# Designing a minibinder against an archaeal RNA 2',3'-cyclic phosphodiesterase

The target is RNA 2',3'-cyclic phosphodiesterase from Archaea, possibly one domain of it. It belongs to the 2H phosphoesterase family, named for its two conserved histidine motifs.

Target sequence: MRTFIAIFLPKEILDYLYEVENKLKKELPAKINWVAKENLHFTLKFLGQVDEKNINSIKERLNRIKFGSFKIDLDKIGVFPNEEFIRVIWIGLKSKELGDLQRLIDYELLDLFSKEQDFISHLTLGRIKNIQDKEKFKKALQIKIEDKEFEINEFCLVKSELHKEGPSYEILERFKLY

The starting binder is a helical minibinder of 64 residues.

Starting binder sequence: MSKEELKEEVKEKIEKLKKEYKGNEEMMDLLEEVEKKLEKNPSKSEAETFLDTVKRVKRFFLNQ

A model of the two together, with the target as the first chain:
Amino acid sequence: MRTFIAIFLPKEILDYLYEVENKLKKELPAKINWVAKENLHFTLKFLGQVDEKNINSIKERLNRIKFGSFKIDLDKIGVFPNEEFIRVIWIGLKSKELGDLQRLIDYELLDLFSKEQDFISHLTLGRIKNIQDKEKFKKALQIKIEDKEFEINEFCLVKSELHKEGPSYEILERFKLY
Amino acid sequence: MSKEELKEEVKEKIEKLKKEYKGNEEMMDLLEEVEKKLEKNPSKSEAETFLDTVKRVKRFFLNQ
């Protein structure tokens, strides 16, 4: 089964990010495949194709993590790979704890999965099909993001299934932070 | 790393990514564009940017 470890967002934050997507849709001179509101999430670790018999072992390892709940701030709009060559629009997440939690997840899973290379706290908003005016595009990316702070109380082990209308997610386990 | 060492590492990472993720057309399109840019004799700074790109590409294209 296709599996990843993620944090899901509170409804208030999903509503706000959808407003940001709609504002960018109006202002960006580009064709963009926007991430659906219900699919917005933050991936801590992608596990890939995981044999069902290994799921319980992964759950046991992740249950060893003892980590306090923490707050995250929305940060700035960013692009990937860079402003000269734009393929993804994302929003940054500001928190020292996200990096620490991600490293603990890598550590608990080291004998099963490679550690993440160059972890970046980002949430994908959309994928670029083409840009009609690069200079206008760069200016429109400078929108102001409201100060939004929210609390992270859990992370999830998630099963993904791909359908022609997009992915569907099933939460296999929730891991509480305290 | 020298510029030539950076370019070689980028090429090796692209080859591995192409084999593993052949069905991801958006990733393939990006990797092919990086290959084209490598052929145009980039500066060392540009080669460092390409290495950074290929190191991070999975995070941006497998997050669906």

No binding was measured for this document: the structures, and every effect described, are computed predictions.

## The site

The binder lay against a surface built from strands and loops of the target. At its center was a greasy, largely aromatic patch: target Phe80, Pro81 and Phe85, with Val88 and Ile120 close by. Charged and polar groups surrounded it, including target Arg87, Arg127, Glu84, Glu116, Asp118 and His122.

Two binder helices and the C-terminal tail covered this surface. From helix 2, binder Leu30 packed on target Phe80, Pro81, Phe85 and Arg87, while binder Glu33 formed a salt bridge with target Arg87. From helix 3, binder Arg59 paired with target Glu116, and binder Phe60 packed on target Phe80, Val88, Trp90, Ile120 and His122. In the tail, binder Leu62 covered target Phe46, and binder Asn63 hydrogen-bonded to target His41 and Thr43.

Each step below was compared with the baseline, meaning the best design up to that point.

## Valine 34 to alanine and lysine 55 to arginine

Predicted affinity stayed about level, and the starting design remained the baseline. Binder Val34, on helix 2, had only grazed target Phe85; Ala34 packed against it a little more firmly. Binder Lys55, on helix 3, had been loosely near target Asp118, and Arg55 held no lasting contact. Elsewhere, binder Lys37 gained a salt bridge with target Glu84, while binder Leu30 and Arg56 let go of target Phe80. These gains and losses may have roughly offset each other.

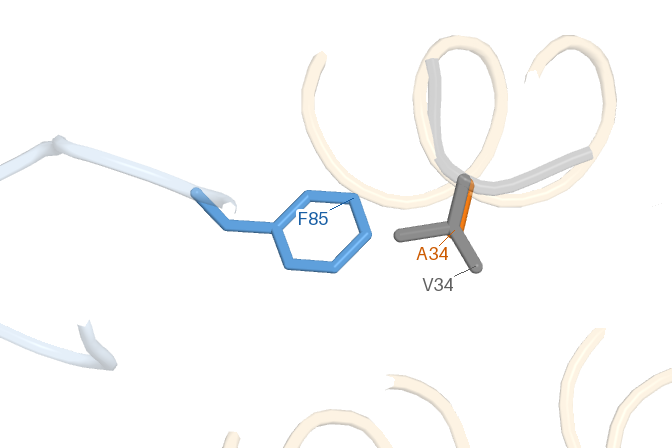
Valine 34 to alanine near target Phe85, with the old binder laid onto the new pose; the old side chain is gray, the new one orange and the target's residues blue. Dashes in these pictures mark polar contacts in a single prediction; the text follows the consensus of the predictions, so the two can differ.

## Glutamate 26 to arginine and leucine 30 to lysine

This pair was predicted to impair binding severely, so the baseline stood. Binder Glu26 had been only lightly in touch with target Asn33 and Arg127, whereas binder Leu30 was buried against target Phe80, Pro81, Phe85 and Arg87. With both mutations in place, the model gave no binding pose that could be trusted, so no new contacts can be described. A likely reason is charge: each mutation put a positive side chain close to a target arginine.

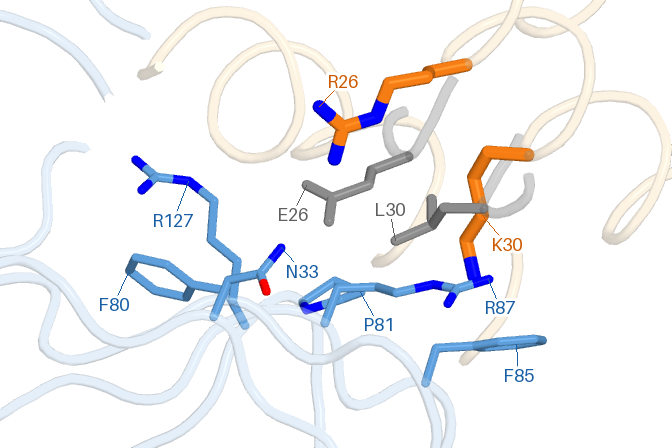
Leucine 30 to lysine and glutamate 26 to arginine, with target Asn33, Phe80, Pro81, Phe85, Arg87 and Arg127.

## Leucine 30 to glycine and phenylalanine 60 to tyrosine

Binding was predicted to weaken, and the baseline was kept. Gly30 retained only a faint contact with target Arg87 in place of leucine's broad packing. Tyr60, on helix 3, packed on target Phe80 and Pro81 but gave up Val88, Trp90, Ile120 and His122, along with the backbone hydrogen bond to target Arg127. The binder shifted, and Thr49 picked up contacts with target Pro81, Asn82 and Phe85. The loss of greasy surface at position 30 probably contributed, though the two mutations cannot be separated.

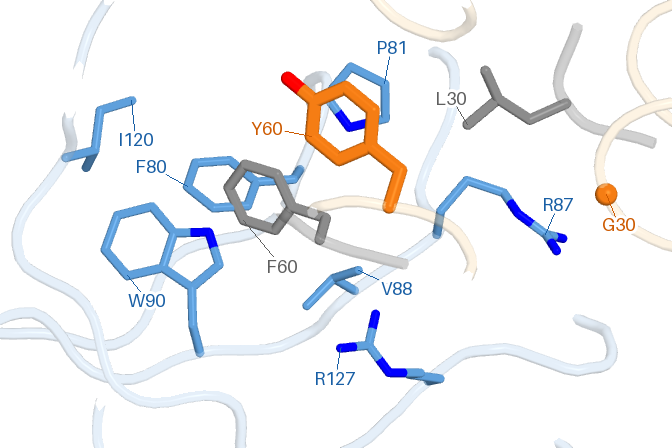
Phenylalanine 60 to tyrosine and leucine 30 to glycine, with target Phe80, Pro81, Arg87, Val88, Trp90, Ile120 and Arg127.

## Arginine 59 to tyrosine and phenylalanine 60 to valine

The pair was predicted to improve binding and became the new baseline. Binder Arg59 had paired with target Glu116, hydrogen-bonded to the backbone of Thr43 and packed on Phe119 and His122. Tyr59 instead packed on target Phe80, Ile120 and His122, and its side chain hydrogen-bonded to the backbone of Asp118 and Ile120. Val60 covered target Phe80, Pro81 and Arg87 and kept the backbone hydrogen bond to Arg127. The pose moved, costing binder Leu30 its packing on target Phe80 and Pro81. An aromatic side chain at position 59 plausibly suits this patch better than a charged one, but the gain belongs to the pair.

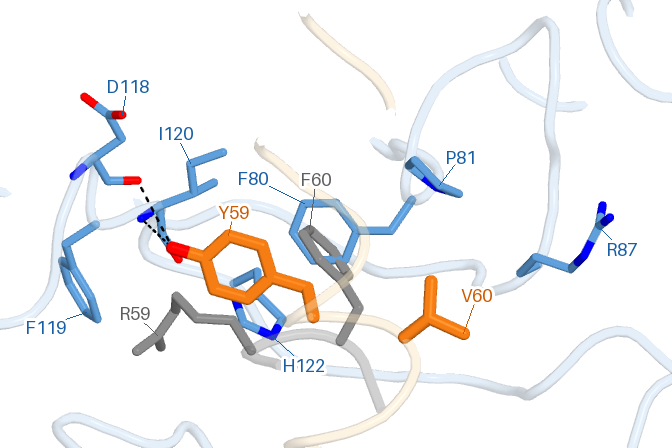
Arginine 59 to tyrosine and phenylalanine 60 to valine, with target Phe80, Pro81, Arg87, Asp118, Phe119, Ile120 and His122.

## Phenylalanine 50 to glutamate and lysine 58 to tyrosine

Predicted affinity fell, leaving the baseline unchanged. Both residues sit on helix 3. Binder Phe50 had packed on target Phe85, and Glu50 found no steady partner. Binder Lys58 had formed a salt bridge with target Glu116 and a side-chain hydrogen bond to the backbone of Gln117; Tyr58 kept only a hydrogen bond to Glu116. Binder Lys37 also came away from target Phe85. The likely cost was replacing a greasy contact and a charge pair with weaker substitutes, in proportions this step cannot settle.

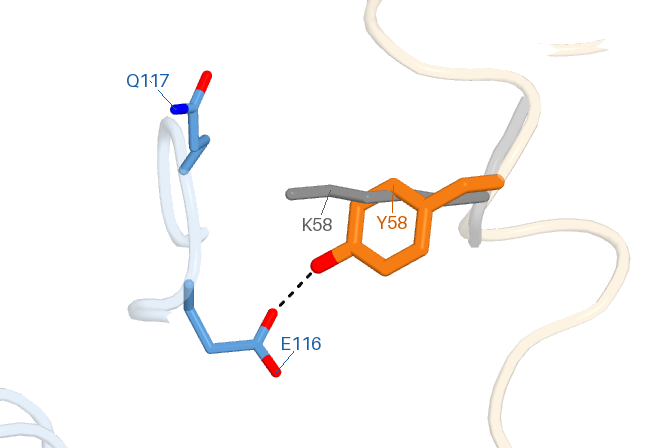
Lysine 58 to tyrosine beside target Glu116 and Gln117.

## Lysine 37 to arginine and tyrosine 59 to phenylalanine

No real change in binding was predicted, and the baseline carried on. Arg37, on helix 2, preserved lysine's salt bridge with target Glu84 and its packing on Phe85. Phe59 still packed on target Phe80 and Ile120 but lost His122 and both hydrogen bonds to the backbone of Asp118 and Ile120. The level result suggests that the aromatic ring at position 59 mattered more than its hydroxyl group, unless Arg37 masked a small loss.

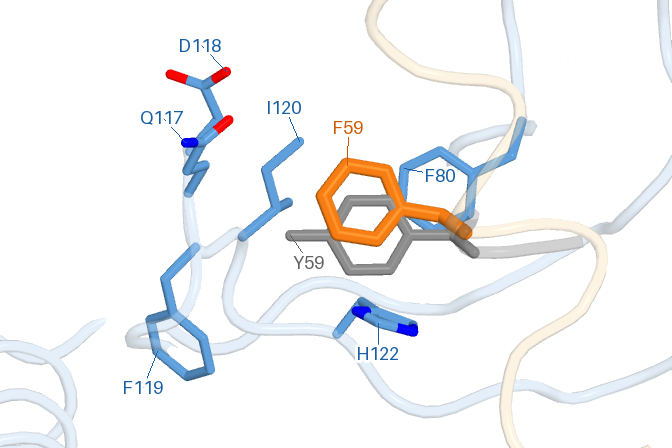
Tyrosine 59 to phenylalanine, with target Phe80, Gln117, Asp118, Phe119, Ile120 and His122.

## Glutamate 33 to lysine and valine 34 to serine

Together these mutations were expected to reduce affinity, and the baseline was retained. Binder Glu33 had bridged to target Arg87 and packed on Phe85, and its neighbor Val34 also packed on Phe85. Neither Lys33 nor Ser34 made a steady contact. Binder Lys37 and Phe50 lost target Phe85 as well, although binder Lys13 gained a salt bridge with target Asp118. Reversing the charge opposite target Arg87 is a probable contributor, with the polar serine a possible second.

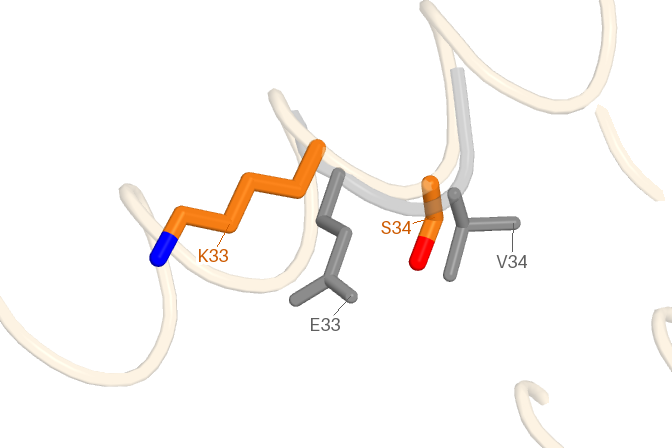
Glutamate 33 to lysine and valine 34 to serine, with the old binder laid onto the new pose and no target residue close enough to be drawn.

## Phenylalanine 50 to leucine and leucine 62 to phenylalanine

Predicted binding was essentially unchanged, so the baseline stayed in place. Leu50 still packed on target Phe85. In the C-terminal tail, Phe62 still covered target Phe46 and added a backbone hydrogen bond to Arg127. Binder Leu30 lost its packing on target Phe85, while binder Arg56 gained Phe80. Both mutations swapped one greasy side chain for another, which may be why so little changed.

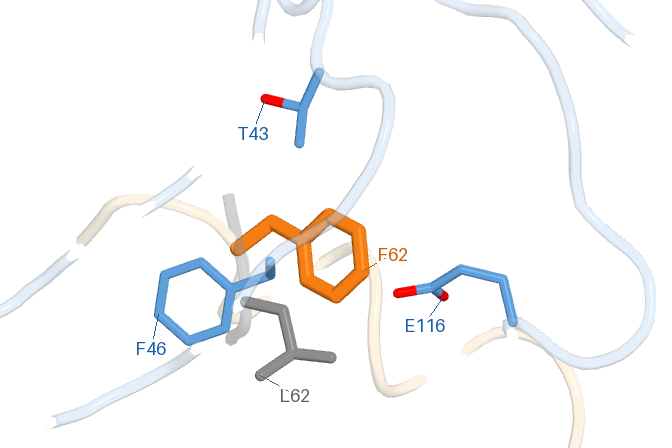
Leucine 62 to phenylalanine, with target Thr43, Phe46 and Glu116.

## Leucine 30 to methionine and valine 57 to phenylalanine

The combination was predicted to impair binding, and the baseline was not replaced. Met30 packed on target Phe85 and Arg87, as much as leucine had managed or more. Phe57, on helix 3, turned valine's slight touch on target Pro81 into packing on both Pro81 and Phe85. Yet binder Val34, Lys37 and Phe50 all lost their contact with target Phe85. The bulkier Phe57 may have crowded these neighbors, but methionine's share is unknown.

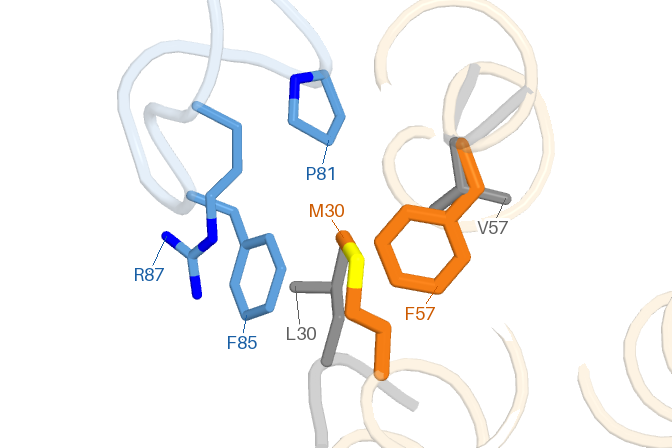
Leucine 30 to methionine and valine 57 to phenylalanine, with target Pro81, Phe85 and Arg87.

## Lysine 37 to arginine and threonine 53 to alanine

Predicted affinity rose, and this design became the new baseline. Arg37 again held the salt bridge with target Glu84 and the packing on Phe85. On helix 3, Ala53 kept threonine's packing on target Pro81 and Phe85 but gave up its hydrogen bond to Asn82. Meanwhile binder Leu30 and Val57 both gained packing on target Pro81. The smaller alanine may have let the helices settle closer to this patch, though the improvement was seen only for the pair.

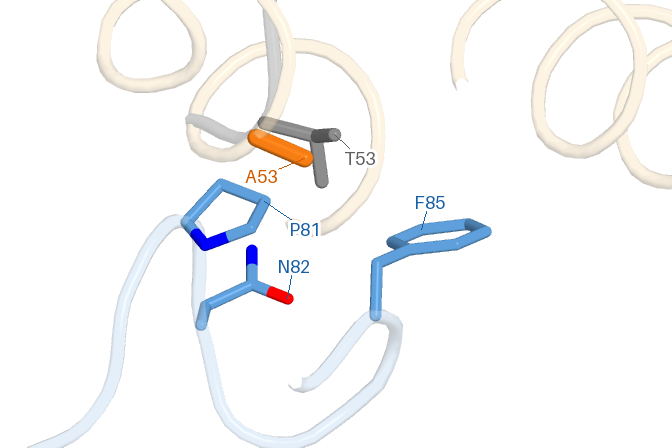
Threonine 53 to alanine, with target Pro81, Asn82 and Phe85.

## Leucine 30 to arginine and tyrosine 59 to tryptophan

A large loss of binding was predicted, and the baseline held. Binder Leu30 had been packing on target Pro81, Phe85 and Arg87, and Tyr59 on Phe80, Ile120 and His122. No trustworthy pose emerged for the double mutant, so its contacts cannot be read. Arg30 would have brought a positive charge to a greasy spot beside target Arg87, a plausible cause that this step alone could not separate from Trp59.

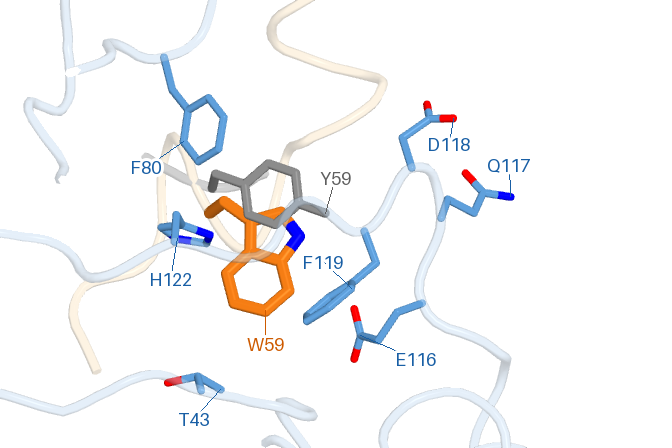
Tyrosine 59 to tryptophan, with target Thr43, Phe80, Glu116, Gln117, Asp118, Phe119 and His122.

## Arginine 56 to asparagine and glutamine 64 to serine

Binding was predicted to be much the same, and the baseline was left as it was. Binder Arg56, on helix 3, had packed on target Pro81 and Ile120; Asn56 kept Pro81 and added a side-chain hydrogen bond to its backbone. Gln64, at the very end of the tail, had touched the target only lightly, and so did Ser64. Binder Asn63 lost its contacts with target Phe4 and Thr43. The new hydrogen bond may have made up for the lost packing.

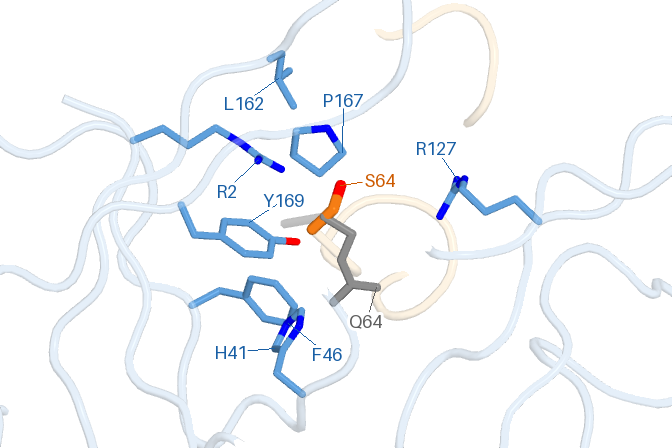
Glutamine 64 to serine, with target Arg2, His41, Phe46, Arg127, Leu162, Pro167 and Tyr169.

## Alanine 47 to valine and asparagine 63 to arginine

Little difference in affinity was predicted, and the baseline was unaltered. Position 47, on helix 3, had no steady target contact before or after. In the tail, Asn63 had packed on target Phe4 and hydrogen-bonded to Thr43. Arg63 packed on target Arg127 despite the like charges, and formed a backbone hydrogen bond to Arg2. Binder Gln64 took over the contacts with target Phe4 and Thr43, which may have compensated for the unfavorable charge.

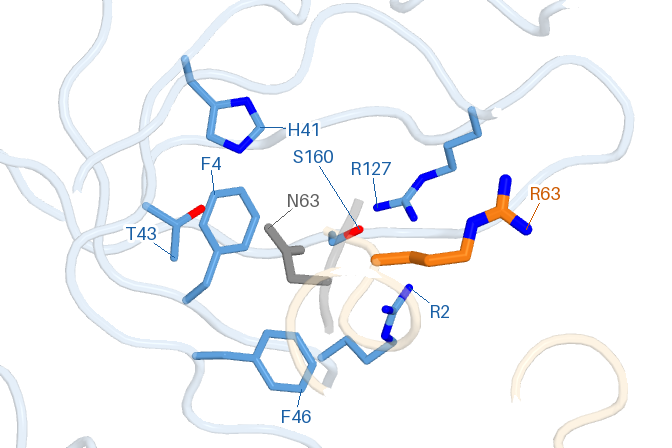
Asparagine 63 to arginine, with target Arg2, Phe4, His41, Thr43, Phe46, Arg127 and Ser160.

## Alanine 53 to isoleucine and valine 60 to tyrosine

This pair was predicted to be far worse for binding, so the baseline persisted. Ile53 packed on the same target residues as alanine, Pro81 and Phe85. Tyr60 packed on target Phe80 and Pro81 but lost Arg87, Val88 and the backbone hydrogen bond to Arg127. Binder Thr49 also lost its contacts with target Asn82 and Glu84. A new salt bridge from binder Asp29 to target Arg87 did not rescue the prediction. Tyrosine's larger, polar side chain probably fit poorly at position 60, though Ile53 may have added to the harm.

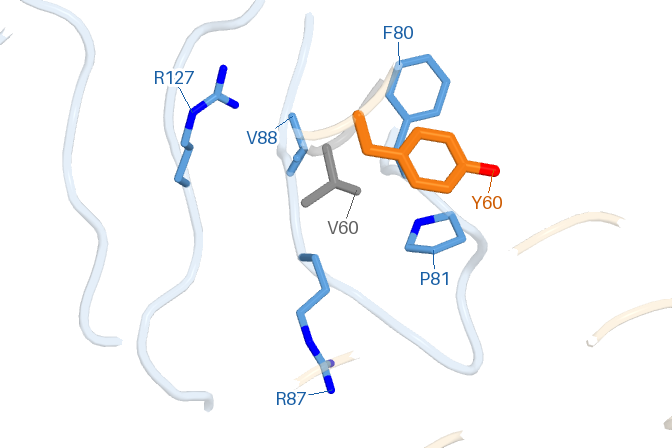
Valine 60 to tyrosine, with target Phe80, Pro81, Arg87, Val88 and Arg127.

## Arginine 37 to asparagine and tyrosine 59 to tryptophan

Predicted affinity barely moved, and the baseline remained. Asn37 still packed on target Phe85 but lost the salt bridge with Glu84. Trp59 packed on target Phe80, Phe119 and His122, without tyrosine's hydrogen bonds to the backbone of Asp118 and Ile120. Retaining an aromatic side chain at position 59 may explain the tolerance. It also makes Arg30 the likelier culprit in the earlier step that included Trp59.

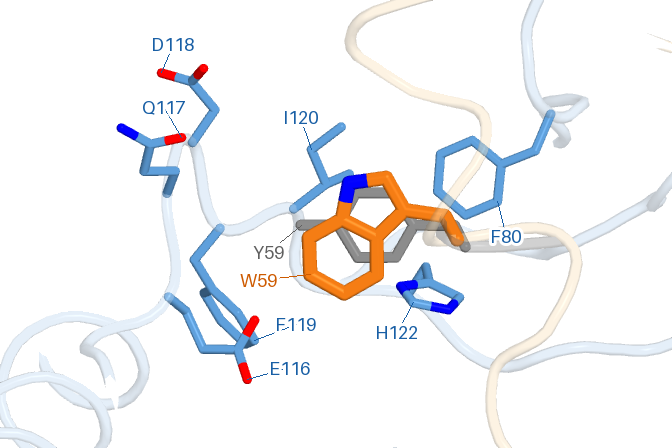
Tyrosine 59 to tryptophan, with target Phe80, Glu116, Gln117, Asp118, Phe119, Ile120 and His122.

## The final design

The best design was the one carrying lysine 37 to arginine, threonine 53 to alanine, arginine 59 to tyrosine and phenylalanine 60 to valine. Its predicted improvement over the start was large, and its modelled interface was confident.

Final binder sequence: MSKEELKEEVKEKIEKLKKEYKGNEEMMDLLEEVEKRLEKNPSKSEAETFLDAVKRVKYVFLNQ

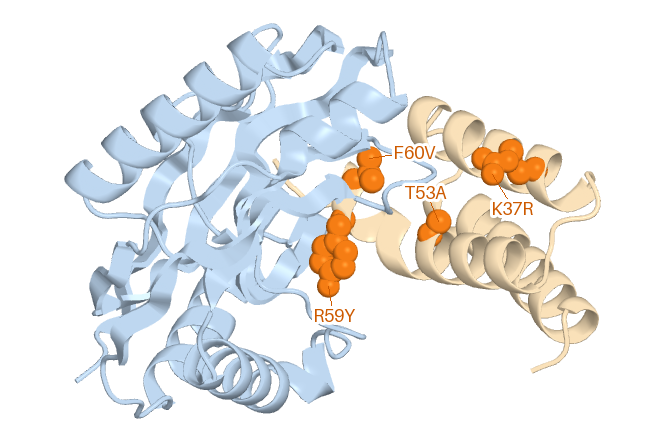
The whole final complex, with the target pale blue, the binder pale orange and the side chains that differ from the start shown as orange spheres.

## What this target wants from a binder

The predictions favor a greasy core over target Phe80, Pro81 and Phe85, framed by well-placed charges. Binder position 30 is best kept as leucine: glycine, lysine, arginine and methionine all appeared in pairs that lost ground, most heavily with the two positive residues. Position 50 calls for a greasy side chain, with phenylalanine and leucine both tolerated.

At position 59, an aromatic residue is favored. Tyrosine arrived with a gain, and phenylalanine and tryptophan each appeared in a pair that held level. Valine is the best choice seen at position 60; tyrosine was in a losing pair both times. Small alanine is favored at position 53, and valine looks safer than phenylalanine at 57, though partner mutations blur both lessons.

For charge, the predictions support glutamate at 33, facing target Arg87, and lysine at 58, facing target Glu116. Arginine at 37 can pair with target Glu84, but the level result with asparagine suggests that this bridge is not essential. The tail asks for a greasy residue at 62 and seems forgiving at 63 and 64.

Above all, the predictions advise against placing positive charge at position 30, beside target Arg87, or giving up greasy contact with target Phe85. Because the mutations were made in pairs, testing them singly would be the clearest way to sharpen this advice.